# Shaping a minibinder for a HIT domain protein

The target is a HIT domain-containing protein, a member of the histidine triad family. Its site combines a helix near the N-terminus, several loops and a stretch near the C-terminus, with hydrophobic side chains lying among charged ones.

Target sequence: MSYDNNNPFAKILRGELPCVKVAEDDATLAIMDLMPQADGHVLVIPKEPAAQIFELSGDAAAAGIRMTQRVAAAVRAALEPDGVFIGQFNGAAAGQTVPHVHFHVIPRWEGAELRMHAREMADAATLEAIAQRIRARFV

The starting binder, 65 residues with three helices: GPFDYEKAREKAIEMAKEINGKPFTDEQKEVLYKALEKALKSESKEEFEKKMRFILLAMDIFIYP

In silico complex, binder last:
Amino acid sequence: MSYDNNNPFAKILRGELPCVKVAEDDATLAIMDLMPQADGHVLVIPKEPAAQIFELSGDAAAAGIRMTQRVAAAVRAALEPDGVFIGQFNGAAAGQTVPHVHFHVIPRWEGAELRMHAREMADAATLEAIAQRIRARFV
Amino acid sequence: GPFDYEKAREKAIEMAKEINGKPFTDEQKEVLYKALEKALKSESKEEFEKKMRFILLAMDIFIYP
């Protein structure tokens, strides 16, 4: 599958669109989800251009999951959820919308329902406040 | 600098026209219009412009399949 470098995550990586950053290293960028399914929903985005995991290099995939692990630990420590969902979707049939590989980190609380994806745009100040709590626990 | 509400209103009107002119669903437009209303309640130019750029991101996300 050819990579479309005009997708929104590619634009974020180039600085052309904004994000609320949680963490970054040479290979990955972790940002708050703009339309989160739960407070603390974070996306871990490999910088390597690949639409689906099948096109992602082994090294980029490894860097992606390692950052995902670090982010998930920080989310868990900061927000004290009852559990954490980690997932990655490939293709519209699986639920992928943006064609750039990204790993979801979604904290969960017993009895709380997930918000529907793309139903509501989170307030930027709320995202920044949550991001600051997560950053404080990021190792 | 000081927040210019009149200029912000002009930018918001242009954004609303852009939103209306794209093939968004009614639900997607509602998300974008609510975000635009919140941006107009900003207390500074920096806050307003930051919110407007996040609206651009949401529009770009909605366009992709």

All structures and binding outcomes here are computed rather than measured. Each step makes substitutions in the reference, the best design so far. Residues belong to the binder unless labelled as the target's.

## Step 1: R53->Q, F54->L, L56->G

R53 contacts target E16 and P18, F54 lies against target P18, C19, V20, L34 and A124, and L56 grazes target L17. Do these substitutions improve the fit?

Result: No, predicted binding worsens sharply, and the binder cannot be placed reliably. Losing the aromatic ring and putting flexible glycine in a helix may both contribute.

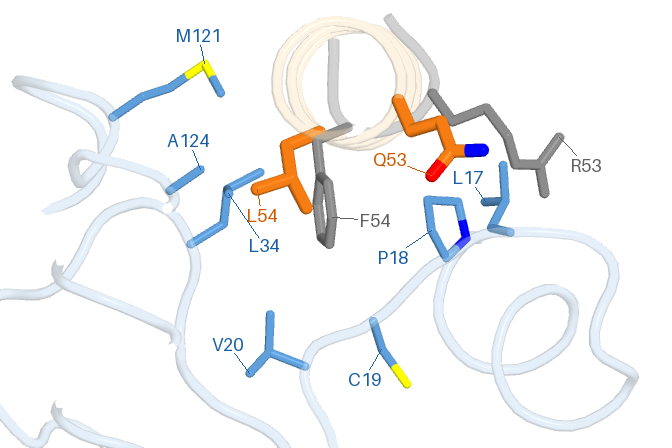
F54->L and R53->Q near target P18, V20 and L34, with old side chains gray, new ones orange and target residues blue. The close-ups each come from a single predicted structure, whose polar contacts are dashed; the text follows the consensus of the predictions, so the two can differ.

## Step 2: K38->N, A58->Y, Y64->N

K38 and A58 only brush the target, while Y64 hydrogen-bonds to target D4 and N7 and rests on its P8 and P99. Would this trio strengthen the grip?

Result: No, the predicted grip is much weaker, with no convincing binding arrangement. Asparagine probably lacks the reach of Y64, and tyrosine may crowd position 58.

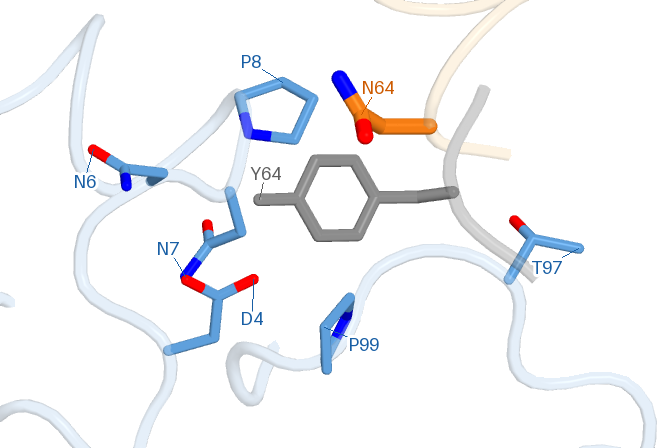
Y64->N near target D4, N7, P8 and P99.

## Step 3: K51->R, L56->V

K51 forms a salt bridge with target D123, and L56 grazes target L17. Say we replace both: gain, loss, or no real change?

Result: A predicted gain, and this becomes the reference. Both contacts persist, and K38 now also meets target D123. Arginine's broad charged group may suit that aspartate better, though valine could contribute.

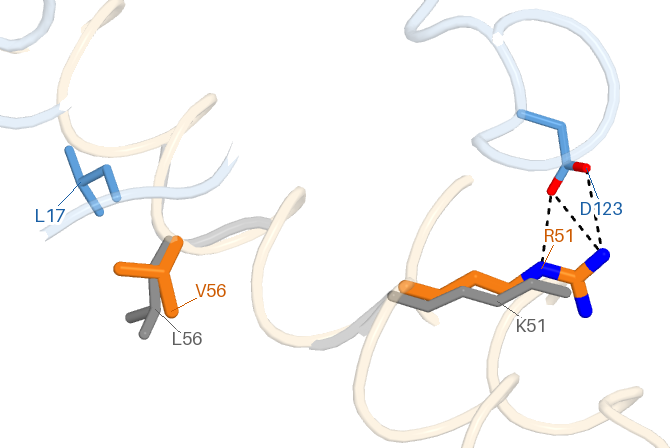
K51->R and L56->V with target D123 and L17.

## Step 4: K38->N, D60->Q

K38 touches target D123, while D60 pairs with target K11 and touches its P8 and L17. Do neutral amides improve complementarity?

Result: No, predicted binding is essentially unchanged, so the reference stays. N38 loses contact, but Q60 hydrogen-bonds to target K11, perhaps making up for the salt bridge.

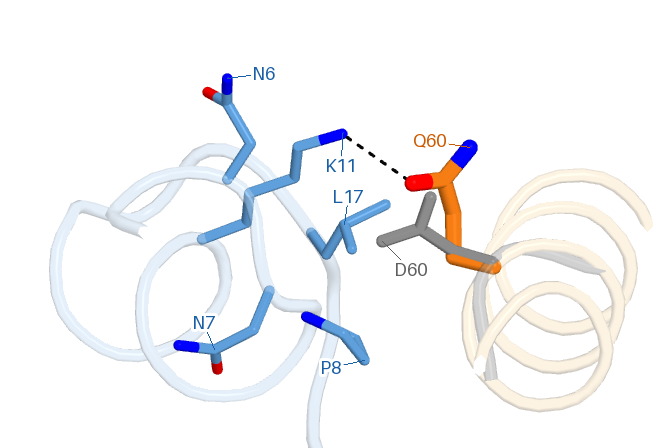
D60->Q near target P8, K11 and L17.

## Step 5: V31->E, R53->W

V31 sits against target R119, E120 and M121, and R53 against target P18. Would these substitutions tighten the hold?

Result: No, the modelled hold weakens greatly. W53 still meets target P18 and E31 bonds to the backbone of target M121, but Y64 loses hydrogen bonds to the target backbone. Placing an acid beside target E120 may be costly.

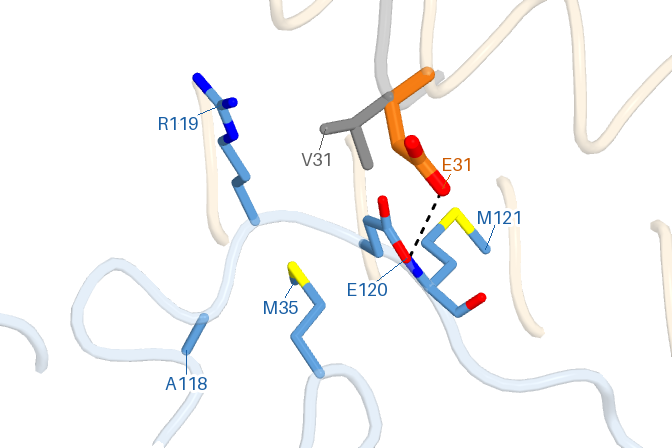
V31->E near target R119, E120 and M121.

## Step 6: F54->W, P65->W

F54 covers the patch around target V20, while P65 skims target Q96 and T97. With tryptophan at both, is it gain, loss, or no real change?

Result: No real change is predicted, and neither is kept. W54 covers the same patch and W65 reaches target T97 and A118, but K38 and D60 lose some packing, possibly offsetting the gains.

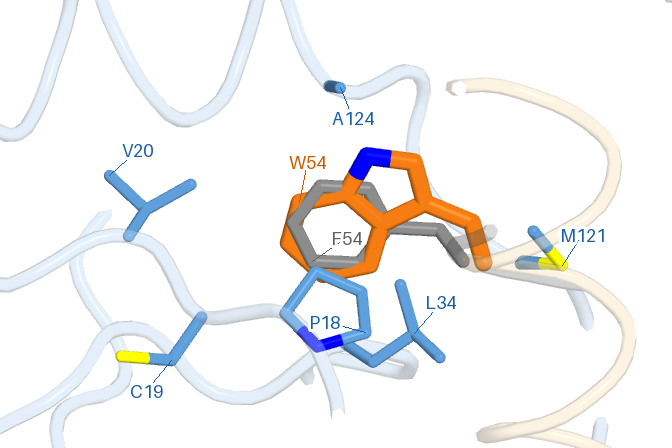
F54->W near target P18, V20 and L34.

## Step 7: A35->E, A58->K

A35 rests on target M121, and A58 lightly touches target L34 and M121. Do charged side chains improve the fit?

Result: No, predicted binding is far worse, and no reliable complex emerges. Long, charged groups probably sit poorly against these hydrophobic neighbours.

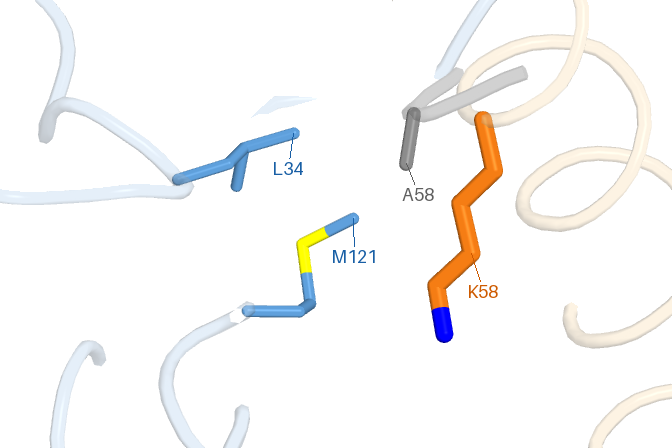
A58->K near target L34 and M121.

## Step 8: F54->V, P65->T

F54 spans the patch from target P18 to A124, and P65 just reaches target T97. Would valine and threonine strengthen the grip?

Result: No, the predicted grip weakens greatly. T65 settles on target T97, but V54 retains only target L34, suggesting that valine is too small for the patch.

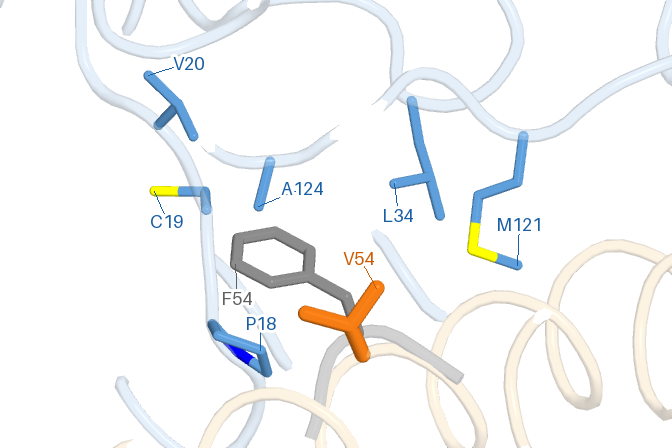
F54->V near target P18, V20, L34 and A124.

## Step 9: E27->V, R51->K, D60->L

The old residues form salt bridges with target R119, D123 and K11, respectively. Say we swap all three: gain, loss, or no real change?

Result: A predicted loss. K51 keeps its bridge, but V27 and L60 offer only packing, against target R119 and L17. The missing charge pairs are a likely cause.

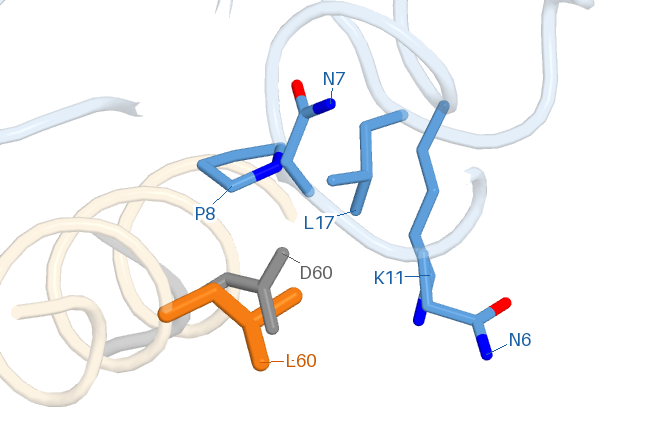
D60->L near target K11 and L17.

## Step 10: R9->E, K38->I, D60->V

R9 has no lasting target contact, K38 touches target D123, and D60 pairs with target K11. Does this set improve complementarity?

Result: No, predicted binding falls steeply, leaving the binder's placement uncertain. Valine cannot bond to target K11, which may matter, but no substitution is isolated.

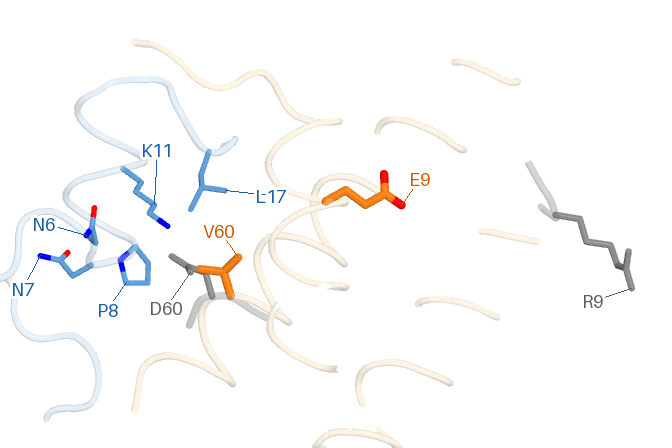
D60->V and R9->E, shown with target P8, K11 and L17.

## Step 11: K38->I, P65->Y

K38 leans on target D123, and P65 skims target Q96 and T97. Would this pair strengthen the grip?

Result: Yes, predicted binding strengthens, giving a new reference. I38 hardly meets the target, while Y65 lies against target T97, H117 and A118 and hydrogen-bonds to that histidine. The ring plausibly covers surface that proline could not reach.

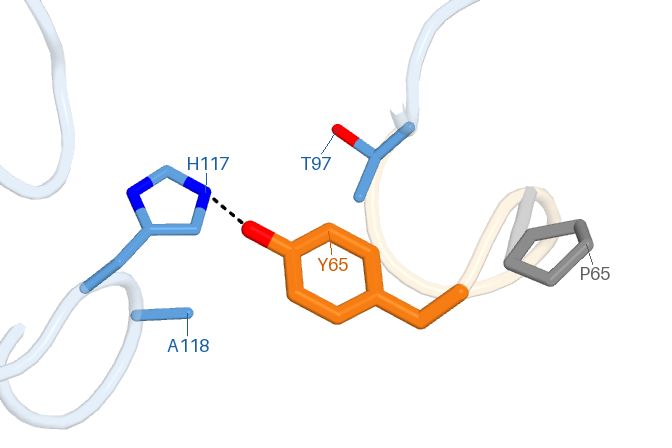
P65->Y near target T97, H117 and A118.

## Step 12: E27->R, R53->L

E27 forms a salt bridge with target R119, and R53 rests on target P18. Do these substitutions bring gain, loss, or no real change?

Result: A large predicted loss. L53 keeps the proline contact. R27 bonds to the backbone of target R119 but brings like charges together, so repulsion is a reasonable suspect.

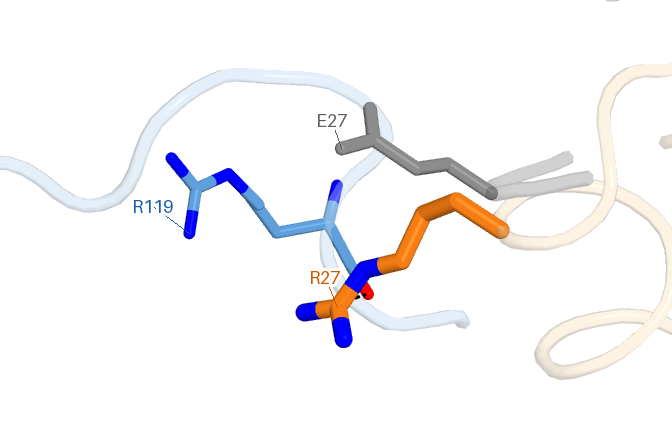
E27->R beside target R119.

## Step 13: I55->V, D60->E, I61->L

I55 touches target M121, D60 pairs with target K11, and I61 meets target P8 and M35. Do these conservative substitutions improve the fit?

Result: Yes, predicted binding improves, and all three enter the reference. V55 eases away from target M121, E60 keeps the bridge, L61 trades target M35 for L34, and L57 gains target P18. Subtle repacking may be responsible, although Y65 loses its hydrogen bond.

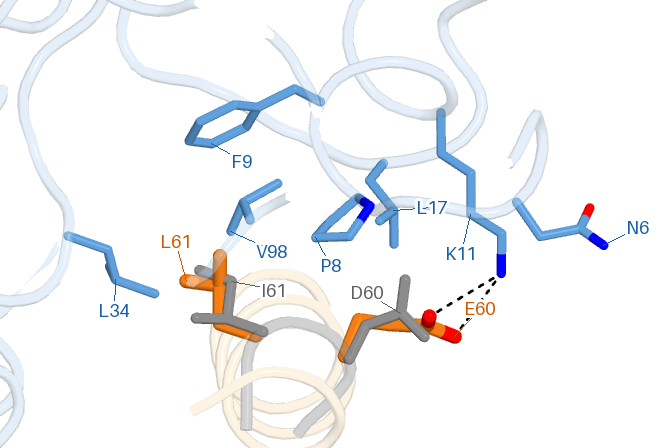
D60->E and I61->L near target P8, K11, L17 and L34.

## Step 14: F54->Y, Y64->F

F54 covers the patch around target V20, and Y64 hydrogen-bonds to target D4. Would exchanging their side chains tighten the hold?

Result: No, the modelled hold weakens. Y54 adds hydrogen bonds to the backbone of target C19 and V20, while F64 keeps its packing but loses target D4. That loss, or the cost of burying a hydroxyl at 54, may outweigh the new bonds.

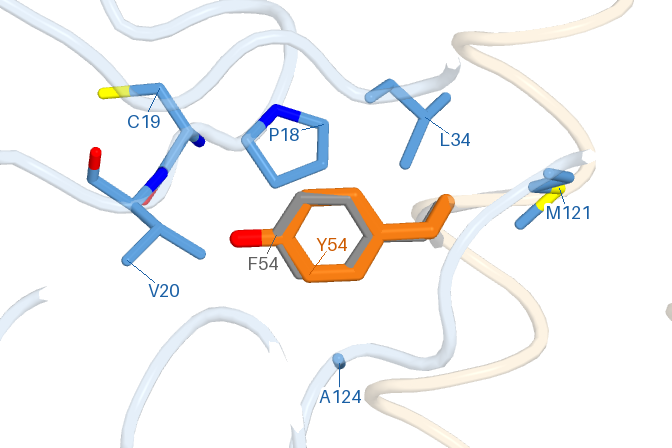
F54->Y near target C19, V20 and L34.

## Step 15: V31->D, R51->K, R53->D

V31 touches target M121, R51 pairs with target D123, and R53 meets target P18. Say we change all three: gain, loss, or no real change?

Result: A predicted loss. D31 bonds to the backbone of target M121 and D53 stays on the proline, but K51 disengages. Losing the salt bridge and valine's packing could explain the drop.

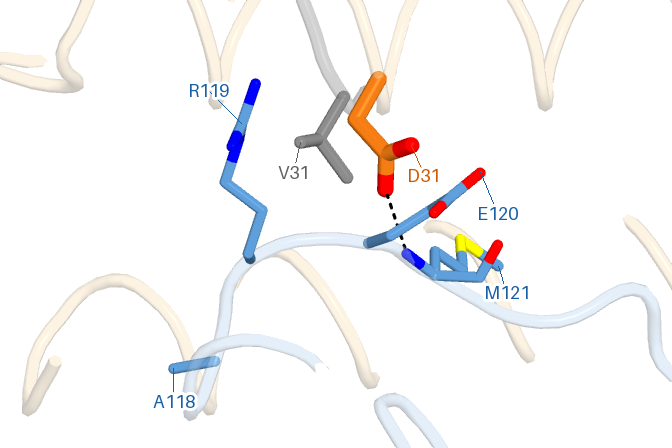
V31->D near target E120 and M121.

## Step 16: K50->Q, L57->A, F62->W

K50 grazes target A124, L57 nestles among target I12, L17, P18 and L34, and F62 touches target M35. Does this set improve complementarity?

Result: No, predicted binding is much worse. Q50 makes no lasting contact and W62 stays on target M35. A57 falls short of target I12 and L34, probably leaving a hydrophobic gap.

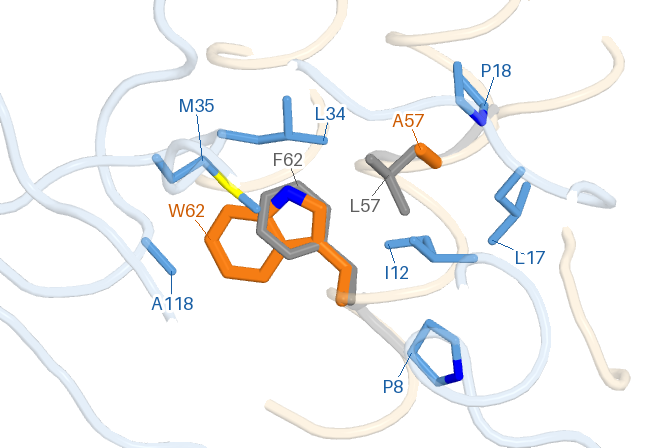
L57->A and F62->W near target I12, L17, L34 and M35.

## Step 17: E27->W, R51->H, F54->I

E27 now only brushes target R119, R51 pairs with target D123, and F54 covers the patch around target V20. Would these substitutions strengthen the grip?

Result: No, the predicted grip is far weaker. W27 gains packing against target A118 and R119, but H51 loses the bridge and I54 reaches only target L34 and M121. Both losses likely matter.

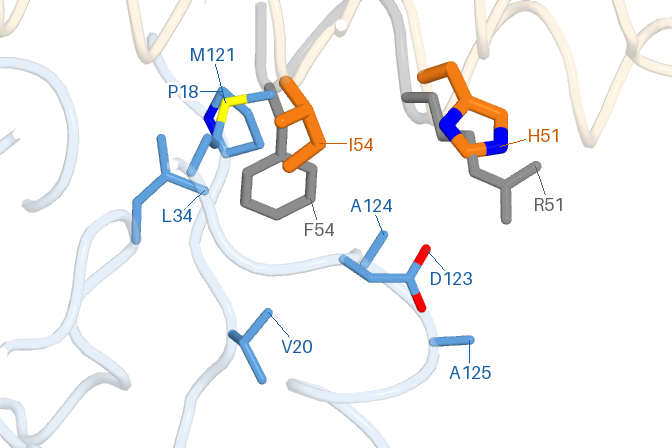
F54->I and R51->H near target V20, L34, M121 and D123.

## Step 18: A8->G, E10->K, I38->T

A8 and E10 sit in the first helix without lasting target contacts, and I38 grazes target D123. Is replacing them a gain, a loss, or no real change?

Result: No real change is predicted, and the reference stays. The contacts remain as sparse as before, which probably explains the tolerance.

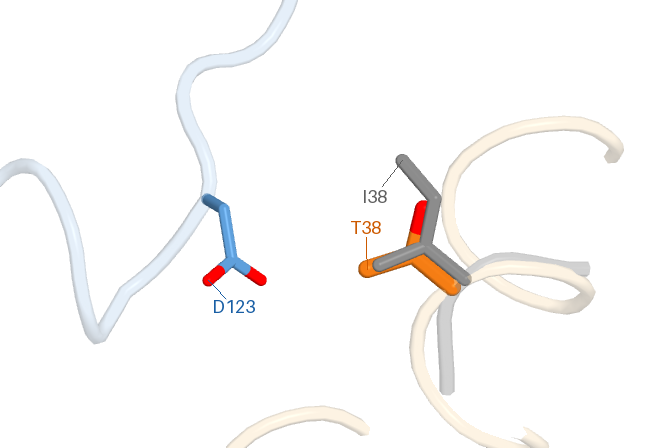
I38->T beside target D123.

## Step 19: R53->F, E60->D, Y65->T

R53 touches target P18, E60 pairs with target K11, and Y65 covers target T97, H117 and A118. Does this trio improve the fit?

Result: No, predicted binding worsens. F53 adds target L17 and D60 keeps the bridge, but T65 only skims target T97. The missing terminal ring is a plausible cause.

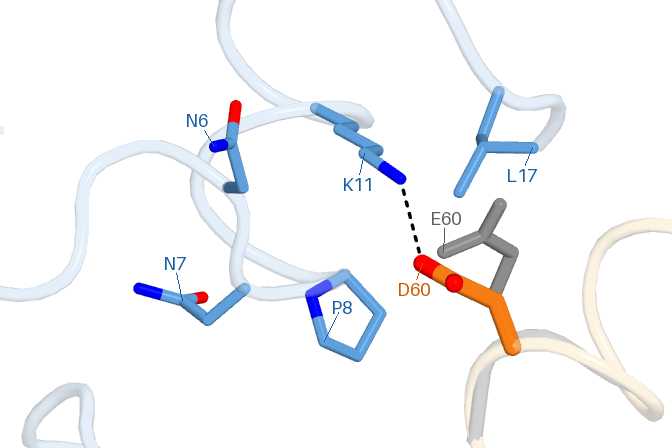
E60->D near target P8, K11 and L17.

## The final design

The best design comes from step 13 and is predicted to bind far better than the start. It carries K38->I, K51->R, I55->V, L56->V, D60->E, I61->L and P65->Y.

Final sequence: GPFDYEKAREKAIEMAKEINGKPFTDEQKEVLYKALEIALKSESKEEFEKRMRFVVLAMELFIYY

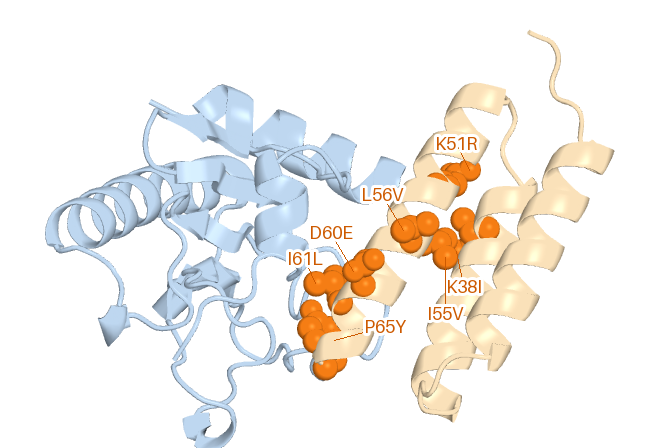
The final complex, with the target pale blue, the binder pale orange and side chains that differ from the start as orange spheres.

## What this target wants

The predictions favor a hydrophobic face on the binder's third helix, although grouped substitutions make each position's role an inference. Position 54 suits phenylalanine, with tryptophan apparently tolerated, across target P18, C19, V20, L34 and A124. Leucines at 57 and 61 flank target L34, and F62 meets target M35. From the second helix, small nonpolar V31 and A35 cover target M121.

Around this core, the predictions favor arginine at 51 for target D123, and glutamate or another hydrogen-bond acceptor at 60 for target K11. Tyrosines at 64 and 65 extend the interface to target D4 and H117. Every set that replaced R53 fared worse, though its contacts do not explain why.

The modelled losses argue against aliphatic residues at 54 or 60, a smaller side chain at 57, charges at 31, 35 or 58, and a positive charge at 27 facing target R119.